# Shaping an antibody against a helix-turn-helix protein

Target, a helix-turn-helix protein from the Terrabacteria group: MIKSEPRLWLIEKRGANNQQEVASKAGIDRSFYSQIENGSRNPSVNTAKKIAKALNFEWTLFFNQYGGDRQQ

Starting antibody Fv: VH: EVQLVQSGAEVKKPGESLKISCKGSGYTFTQYLIGWVRQMPGKGLEWMGIISPEESSARYSPSFQGQVTISADKSITTAYLQWSSLKASDTAMYYCARLVLPFPLDYWGQGTLVTVSS VL: DIVMTQTPLSSPVTLGQPASISCRSSQSLLDGVPSNLLSWLQQRPGQPPRLLIYDASKRFSGVPDRFSGSGAGTDFTLKISRVEAEDVGVYYCMQTLQLRRTFGGGTKVEIK

Predicted starting complex, target first:
Amino acid sequence: MIKSEPRLWLIEKRGANNQQEVASKAGIDRSFYSQIENGSRNPSVNTAKKIAKALNFEWTLFFNQYGGDRQQ
Amino acid sequence: EVQLVQSGAEVKKPGESLKISCKGSGYTFTQYLIGWVRQMPGKGLEWMGIISPEESSARYSPSFQGQVTISADKSITTAYLQWSSLKASDTAMYYCARLVLPFPLDYWGQGTLVTVSS
Amino acid sequence: DIVMTQTPLSSPVTLGQPASISCRSSQSLLDGVPSNLLSWLQQRPGQPPRLLIYDASKRFSGVPDRFSGSGAGTDFTLKISRVEAEDVGVYYCMQTLQLRRTFGGGTKVEIK
Repeated sequence: MIKSEPRLWLIEKRGANNQQEVASKAGIDRSFYSQIENGSRNPSVNTAKKIAKALNFEWTLFFNQYGGDRQQ
Repeated sequence: EVQLVQSGAEVKKPGESLKISCKGSGYTFTQYLIGWVRQMPGKGLEWMGIISPEESSARYSPSFQGQVTISADKSITTAYLQWSSLKASDTAMYYCARLVLPFPLDYWGQGTLVTVSS
Repeated sequence: DIVMTQTPLSSPVTLGQPASISCRSSQSLLDGVPSNLLSWLQQRPGQPPRLLIYDASKRFSGVPDRFSGSGAGTDFTLKISRVEAEDVGVYYCMQTLQLRRTFGGGTKVEIK
């Protein structure tokens, strides 16, 4: 499994919501969301779109060649 | 009530080490990022870097990369800013602040004045 | 880095008169979700900064309505409709588009 750095930009986007709230809105497991946030799992395009919709940001941020640095 | 309480003022000599602290309370500490801001005497604000206490993962502005260490101990809800060898140019006020959208830097610590002189 | 340029550097104002502070960014702060990611901070003498305005124009909790923010893209303005003695201090704009924040150089508001 390809690991990446923790997605601090995603932690900021989550803001005051807890991981369970975001995971529920996105229709995914909380543990899977947590793995996406800490960088141990990468989302599919479909999963990325669900998370981005739940948190109101552009899903392409997950796949920026700078690893989400545009929002850092 | 959300609070960020910083450690007290420090008077140090060049070459000494220092670790200052920022203790969060009144919220779930691991949920938010903590940023560090430097303000040199009579100057503006400078972004130093951030940490996720949950991930123990820090990011630094380029001018501070390798110059300081940002860390956290989530078991005591505390973030740290640390120098291995202070310089006179490190004389400044240092603030911690909480990062959360849409209210970035909504809560600030009271500041820690660090004075480095021979 | 996104460079933030503030003018003026100092704004002496008669009590009860308006003040206006300009902030320009080197690139657009409009993100793909239509928000201008620009904040204004106030630092009173001897105090830490505090958040006044976020998203260019929204007042943070507890901020008096004499403070207003406006602008979009690269050009932003903070206005104080009637300056009071407690408004003395330094005001900073800050971009929040990037996780690595950058600040304007500050504008000192003082009573003349």

The site centres on the target helix carrying L8, I11 and E12, flanked by loops containing P6 and G15 to N18, with Q19, E37 and N38 nearby. Numbering is sequential along each chain. All structures and changes in binding here come from computation, not measurement. Each candidate modifies the running best, initially the starting antibody.

## CDR-H2 and its surroundings

What do heavy-chain E54D, E55D and R59Y do together?

Prediction: Affinity is expected to fall sharply. Heavy-chain E54 grazes target Q19, E55 rests against target P6 and N38, and R59 hydrogen-bonds to the P6 backbone. The candidate cannot be placed reliably, but shorter acids and a tyrosine may fail to keep these contacts.

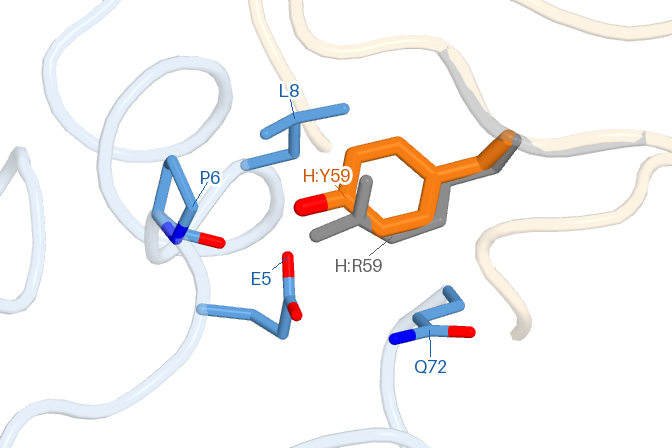
Heavy-chain R59Y is overlaid on the earlier pose, old side chain gray and new orange, with target E5, P6 and L8 in blue. Only one of the repeated predictions is pictured each time, with dashes for its possible hydrogen bonds; the description keeps to bonds found in a majority of the models.

How does heavy-chain S57M fare?

Prediction: It is predicted to impair binding severely. The serine sits against target P6. No dependable arrangement emerges with methionine, which may be too long for the space.

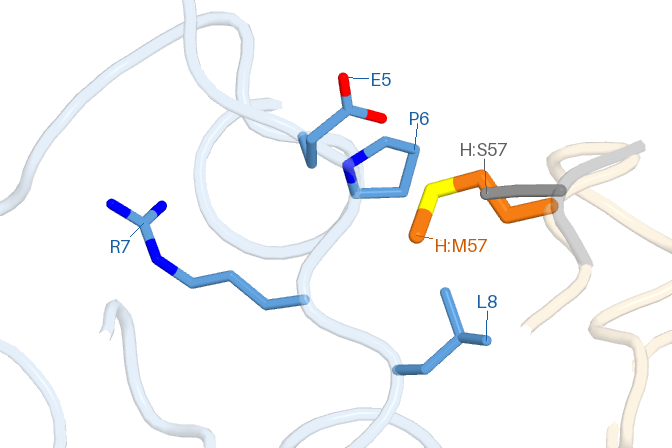
Heavy-chain S57M is overlaid on the earlier pose near target P6 and L8.

What follows from heavy-chain L33H and E54D with light-chain Q98H?

Prediction: Computed affinity is much lower. Heavy-chain L33 meets target L8 and I11, while the other two positions only skim the target. The new geometry is uncertain, but polar histidine plausibly suits that hydrophobic patch poorly.

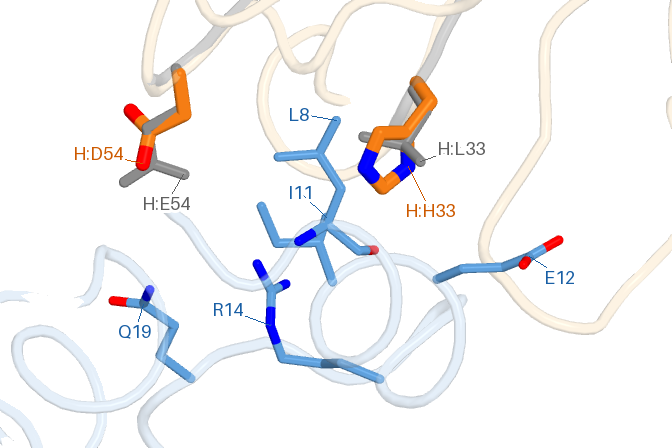
Heavy-chain L33H and E54D are superimposed on the earlier pose beside target L8, I11 and Q19.

What about heavy-chain S52D with light-chain D31I and L99T?

Prediction: The set is expected to reduce affinity greatly. Heavy-chain S52 and light-chain L99 both touch target L8, and light-chain D31 brushes target K13. The new contacts are unresolved, though added charge and polarity around L8 could be costly.

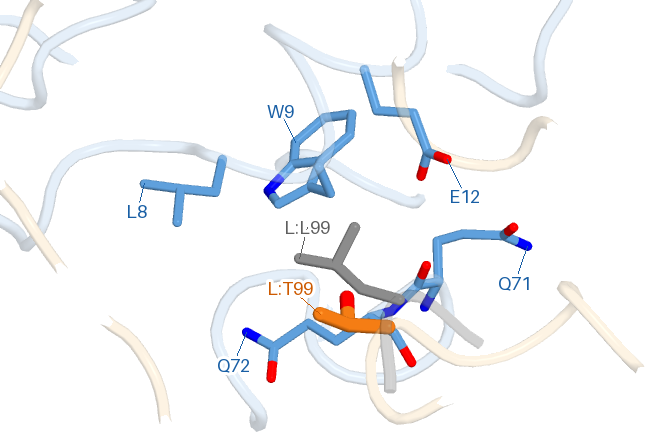
Light-chain L99T is superimposed on the earlier pose beside target L8 and E12.

## Along the target helix

Does heavy-chain L101I, in CDR-H3, matter?

Prediction: Modelled affinity is far lower. Leucine lies against target E12 and K13, whereas the isoleucine candidate finds no convincing fit. Branching close to the backbone may crowd this part of the loop.

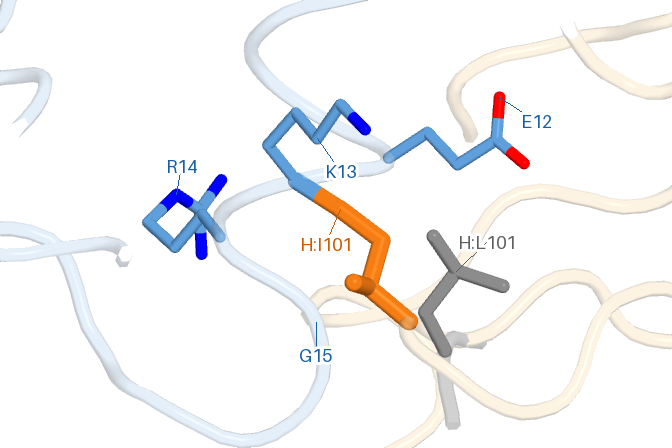
Heavy-chain L101I is shown with target E12 and K13.

What does heavy-chain E55Y do in CDR-H2?

Prediction: It is expected to enhance affinity greatly. Tyrosine keeps glutamate's contacts with target P6 and N38, adds packing against I11 and E37, and hydrogen-bonds to Q19 and E37. Its ring probably fills the space better while removing a negative charge near target E37. This candidate becomes the running best.

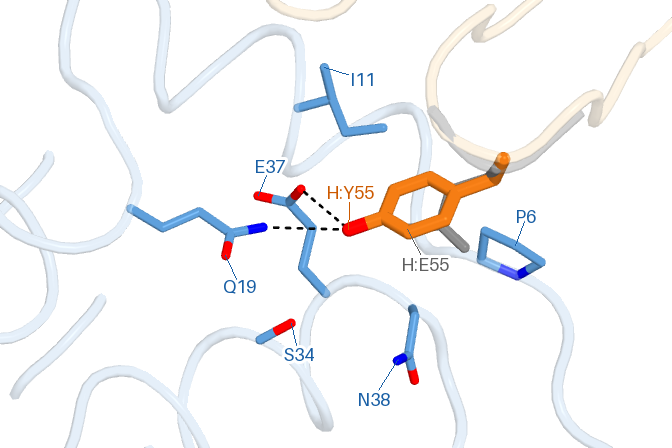
Heavy-chain E55Y is shown among target P6, I11, Q19, E37 and N38.

## CDR-H1, CDR-L3 and their neighbours

How do heavy-chain Q31I and I50L fare with light-chain Q98T?

Prediction: They are predicted to impair binding. Heavy-chain Q31 hydrogen-bonds to the backbone of target G15, A16 and N17, which an isoleucine side chain cannot do. Heavy-chain L50 only grazes target L8, and light-chain T98 loses target Q71. New salt bridges elsewhere apparently do not compensate.

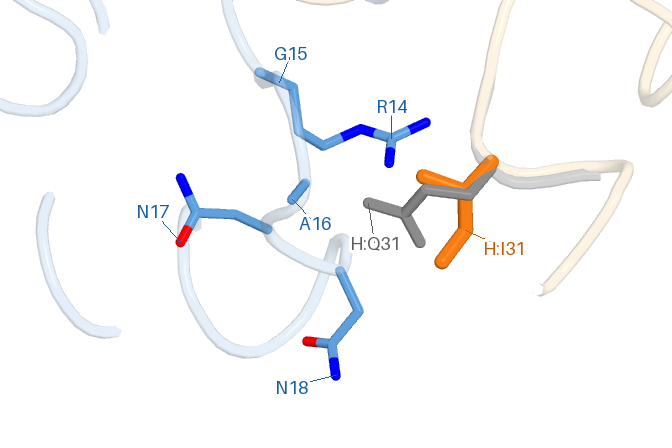
Heavy-chain Q31I is shown beside target G15, A16 and N17.

What is the effect of light-chain R101S?

Prediction: Expected affinity is lower. Arginine forms a salt bridge with target E12, while the short, neutral serine makes no lasting contact. Heavy-chain L99 gains packing against E12, but that seems a poor substitute for the charge pair.

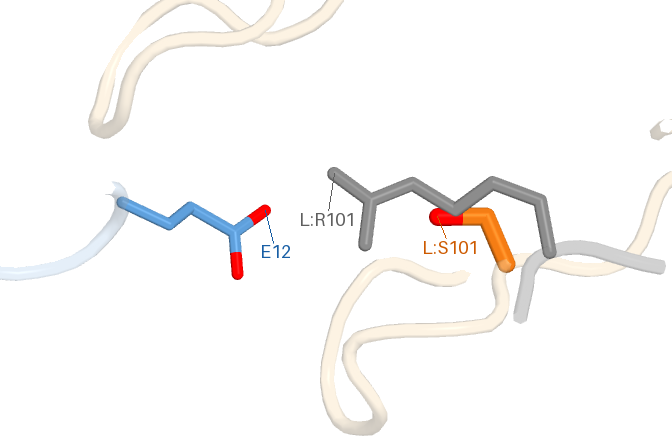
Light-chain R101S is shown with target E12.

What happens with heavy-chain L33I, S52R and V100I?

Prediction: Computed affinity drops steeply. Heavy-chain L33 and S52 originally meet target L8, and heavy-chain V100 meets target G15. The candidate has no trustworthy placement. A bulky arginine might crowd L8, but the mutations cannot be judged separately.

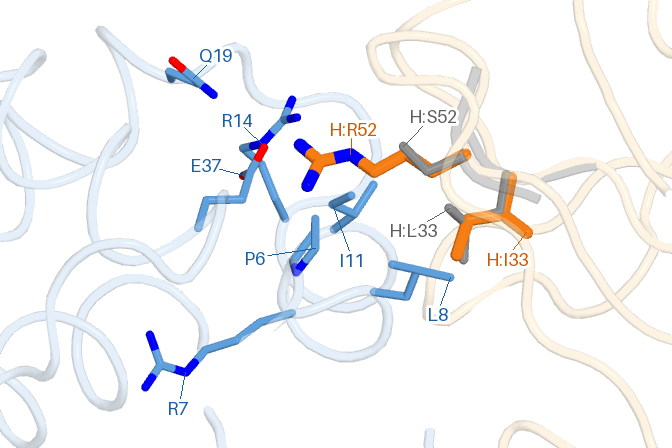
Heavy-chain S52R and L33I are overlaid on the earlier pose near target L8, I11 and E37.

And heavy-chain L33G alone?

Prediction: This is expected to reduce affinity drastically. Glycine removes the side chain that covers target L8 and I11. Although the resulting pose is uncertain, this single mutation suggests that the hydrophobic contact matters.

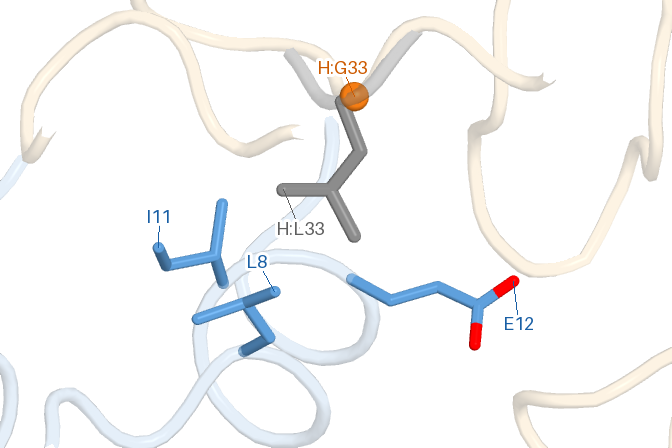
Heavy-chain L33G is overlaid on the earlier pose near target L8, I11 and E12.

## Around target E12

What do heavy-chain L99V and P104G do with light-chain R101K?

Prediction: Together they are predicted to improve binding. Heavy-chain V99 packs against target E12, which leucine only brushes, and light-chain K101 preserves the salt bridge. Neither proline nor glycine at heavy-chain 104 holds a steady contact, so any effect there may come through loop flexibility. All three mutations enter the running best.

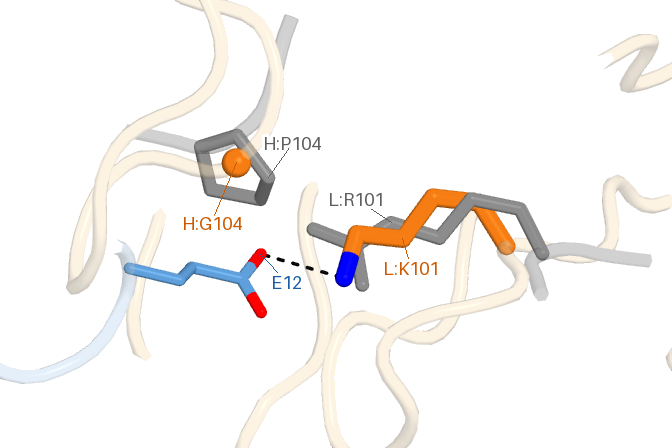
Light-chain R101K and heavy-chain P104G are shown with target E12.

How about heavy-chain F29S and Y32L with light-chain Q98P?

Prediction: Modelled affinity is much lower. Light-chain P98 gains contacts with target W9 and K13, but heavy-chain L32 loses tyrosine's contact with target A16, and heavy-chain L33 and S52 come away from target L8. Heavy-chain F29 has no steady target contact and may instead support CDR-H1 from within.

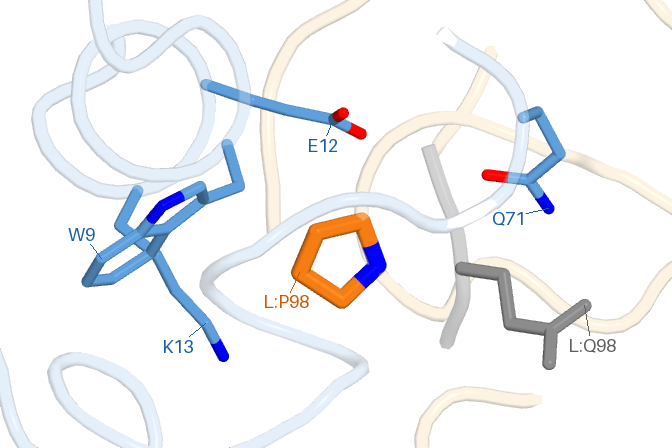
Light-chain Q98P is shown with target W9 and K13.

What comes of heavy-chain A58S and L101G with light-chain P34G?

Prediction: The combination is expected to enhance affinity. Heavy-chain G101 gives up packing against target E12 and K13 but keeps a backbone-to-backbone hydrogen bond with E12. The other two positions make no steady contact before or after. Elsewhere, the heavy-chain Q31 backbone bonds to target R14, and light-chain V33 gains contacts with target F57 and E58. The glycines may let the loops settle closer. This candidate becomes the running best.

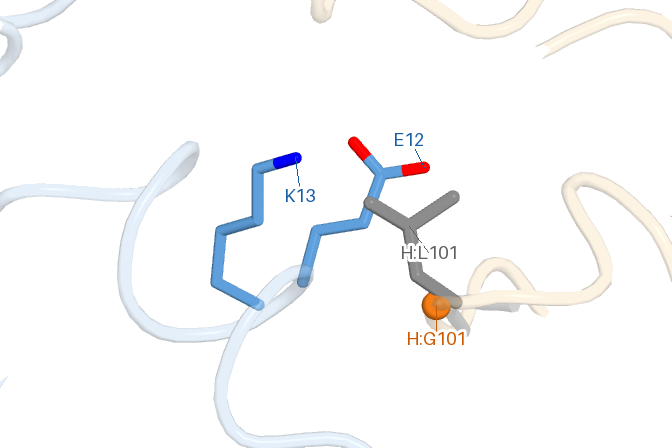
Heavy-chain L101G is shown with target E12 and K13.

Does light-chain L99Q shift the balance?

Prediction: Computed affinity is essentially unchanged. Glutamine keeps leucine's packing against target L8 and adds hydrogen bonds to the L8 backbone and to E12. Those bonds may merely repay the cost of stripping water from the amide. The running best keeps leucine.

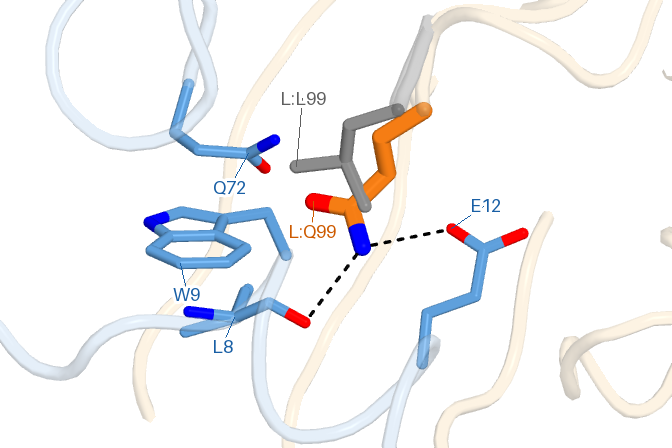
Light-chain L99Q is shown with target L8 and E12.

## The target's flanking loops

What do heavy-chain V100I and G104L do with light-chain R100F?

Prediction: Affinity is expected to stay about level. Heavy-chain I100 reaches target A16 as well as G15, heavy-chain L104 meets target E12, and light-chain position 100 still has no lasting contact. Losses at target R14 and E58 may offset the gains, and the running best stands.

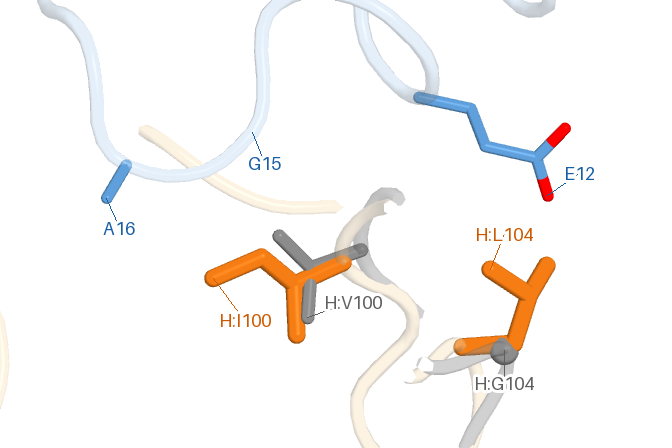
Heavy-chain V100I and G104L are shown with target E12, G15 and A16.

How do heavy-chain Y55V and R59S fare with light-chain R100Y?

Prediction: They are predicted to impair binding. Valine retains target P6 and N38 but loses I11 and the hydrogen bonds to Q19 and E37. Serine forfeits arginine's salt bridge to target E5 and its bond to the P6 backbone. Light-chain Y100 reaches target R70, apparently too little in return.

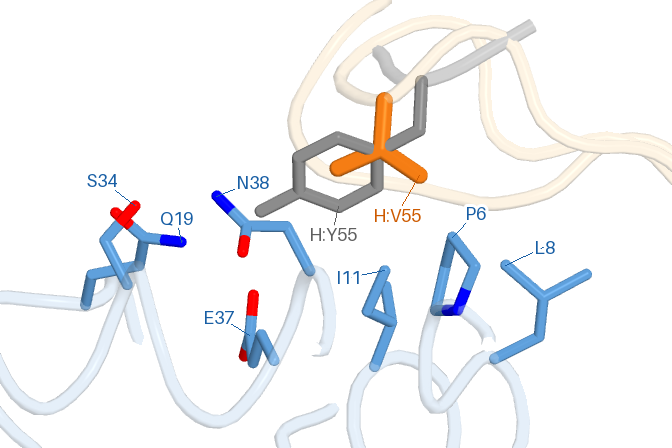
Heavy-chain Y55V is shown among target P6, I11, Q19, E37 and N38.

## What this target wants

The best design overall carries heavy-chain E55Y, A58S, L99V, L101G and P104G with light-chain P34G and R101K. Its predicted affinity is far higher than the starting antibody's, and its interface is modelled with confidence.

Its sequence: VH: EVQLVQSGAEVKKPGESLKISCKGSGYTFTQYLIGWVRQMPGKGLEWMGIISPEYSSSRYSPSFQGQVTISADKSITTAYLQWSSLKASDTAMYYCARVVGPFGLDYWGQGTLVTVSS VL: DIVMTQTPLSSPVTLGQPASISCRSSQSLLDGVGSNLLSWLQQRPGQPPRLLIYDASKRFSGVPDRFSGSGAGTDFTLKISRVEAEDVGVYYCMQTLQLRKTFGGGTKVEIK

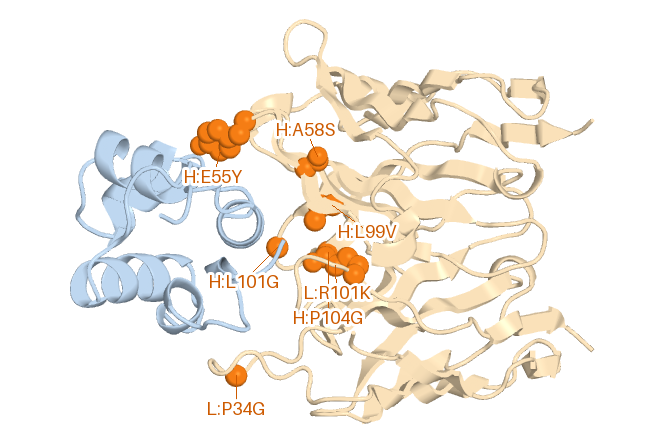
The whole complex shows the target in pale blue and the antibody in pale orange, with mutated side chains as orange spheres.

The predictions favor tyrosine at heavy-chain 55, combining packing with hydrogen bonds to target Q19 and E37, and leucine at heavy-chain 33 against target L8 and I11. They also favor a positive side chain at light-chain 101 opposite target E12. Grouped mutations give more tentative support to heavy-chain Q31 and R59 as partners for the target backbone, and to valine at heavy-chain 99 with glycines at 101 and 104.

They argue against methionine at heavy-chain 57, isoleucine at heavy-chain 101 and, less certainly, charge at heavy-chain 52 beside target L8. Extra contacts alone do not ensure higher predicted affinity.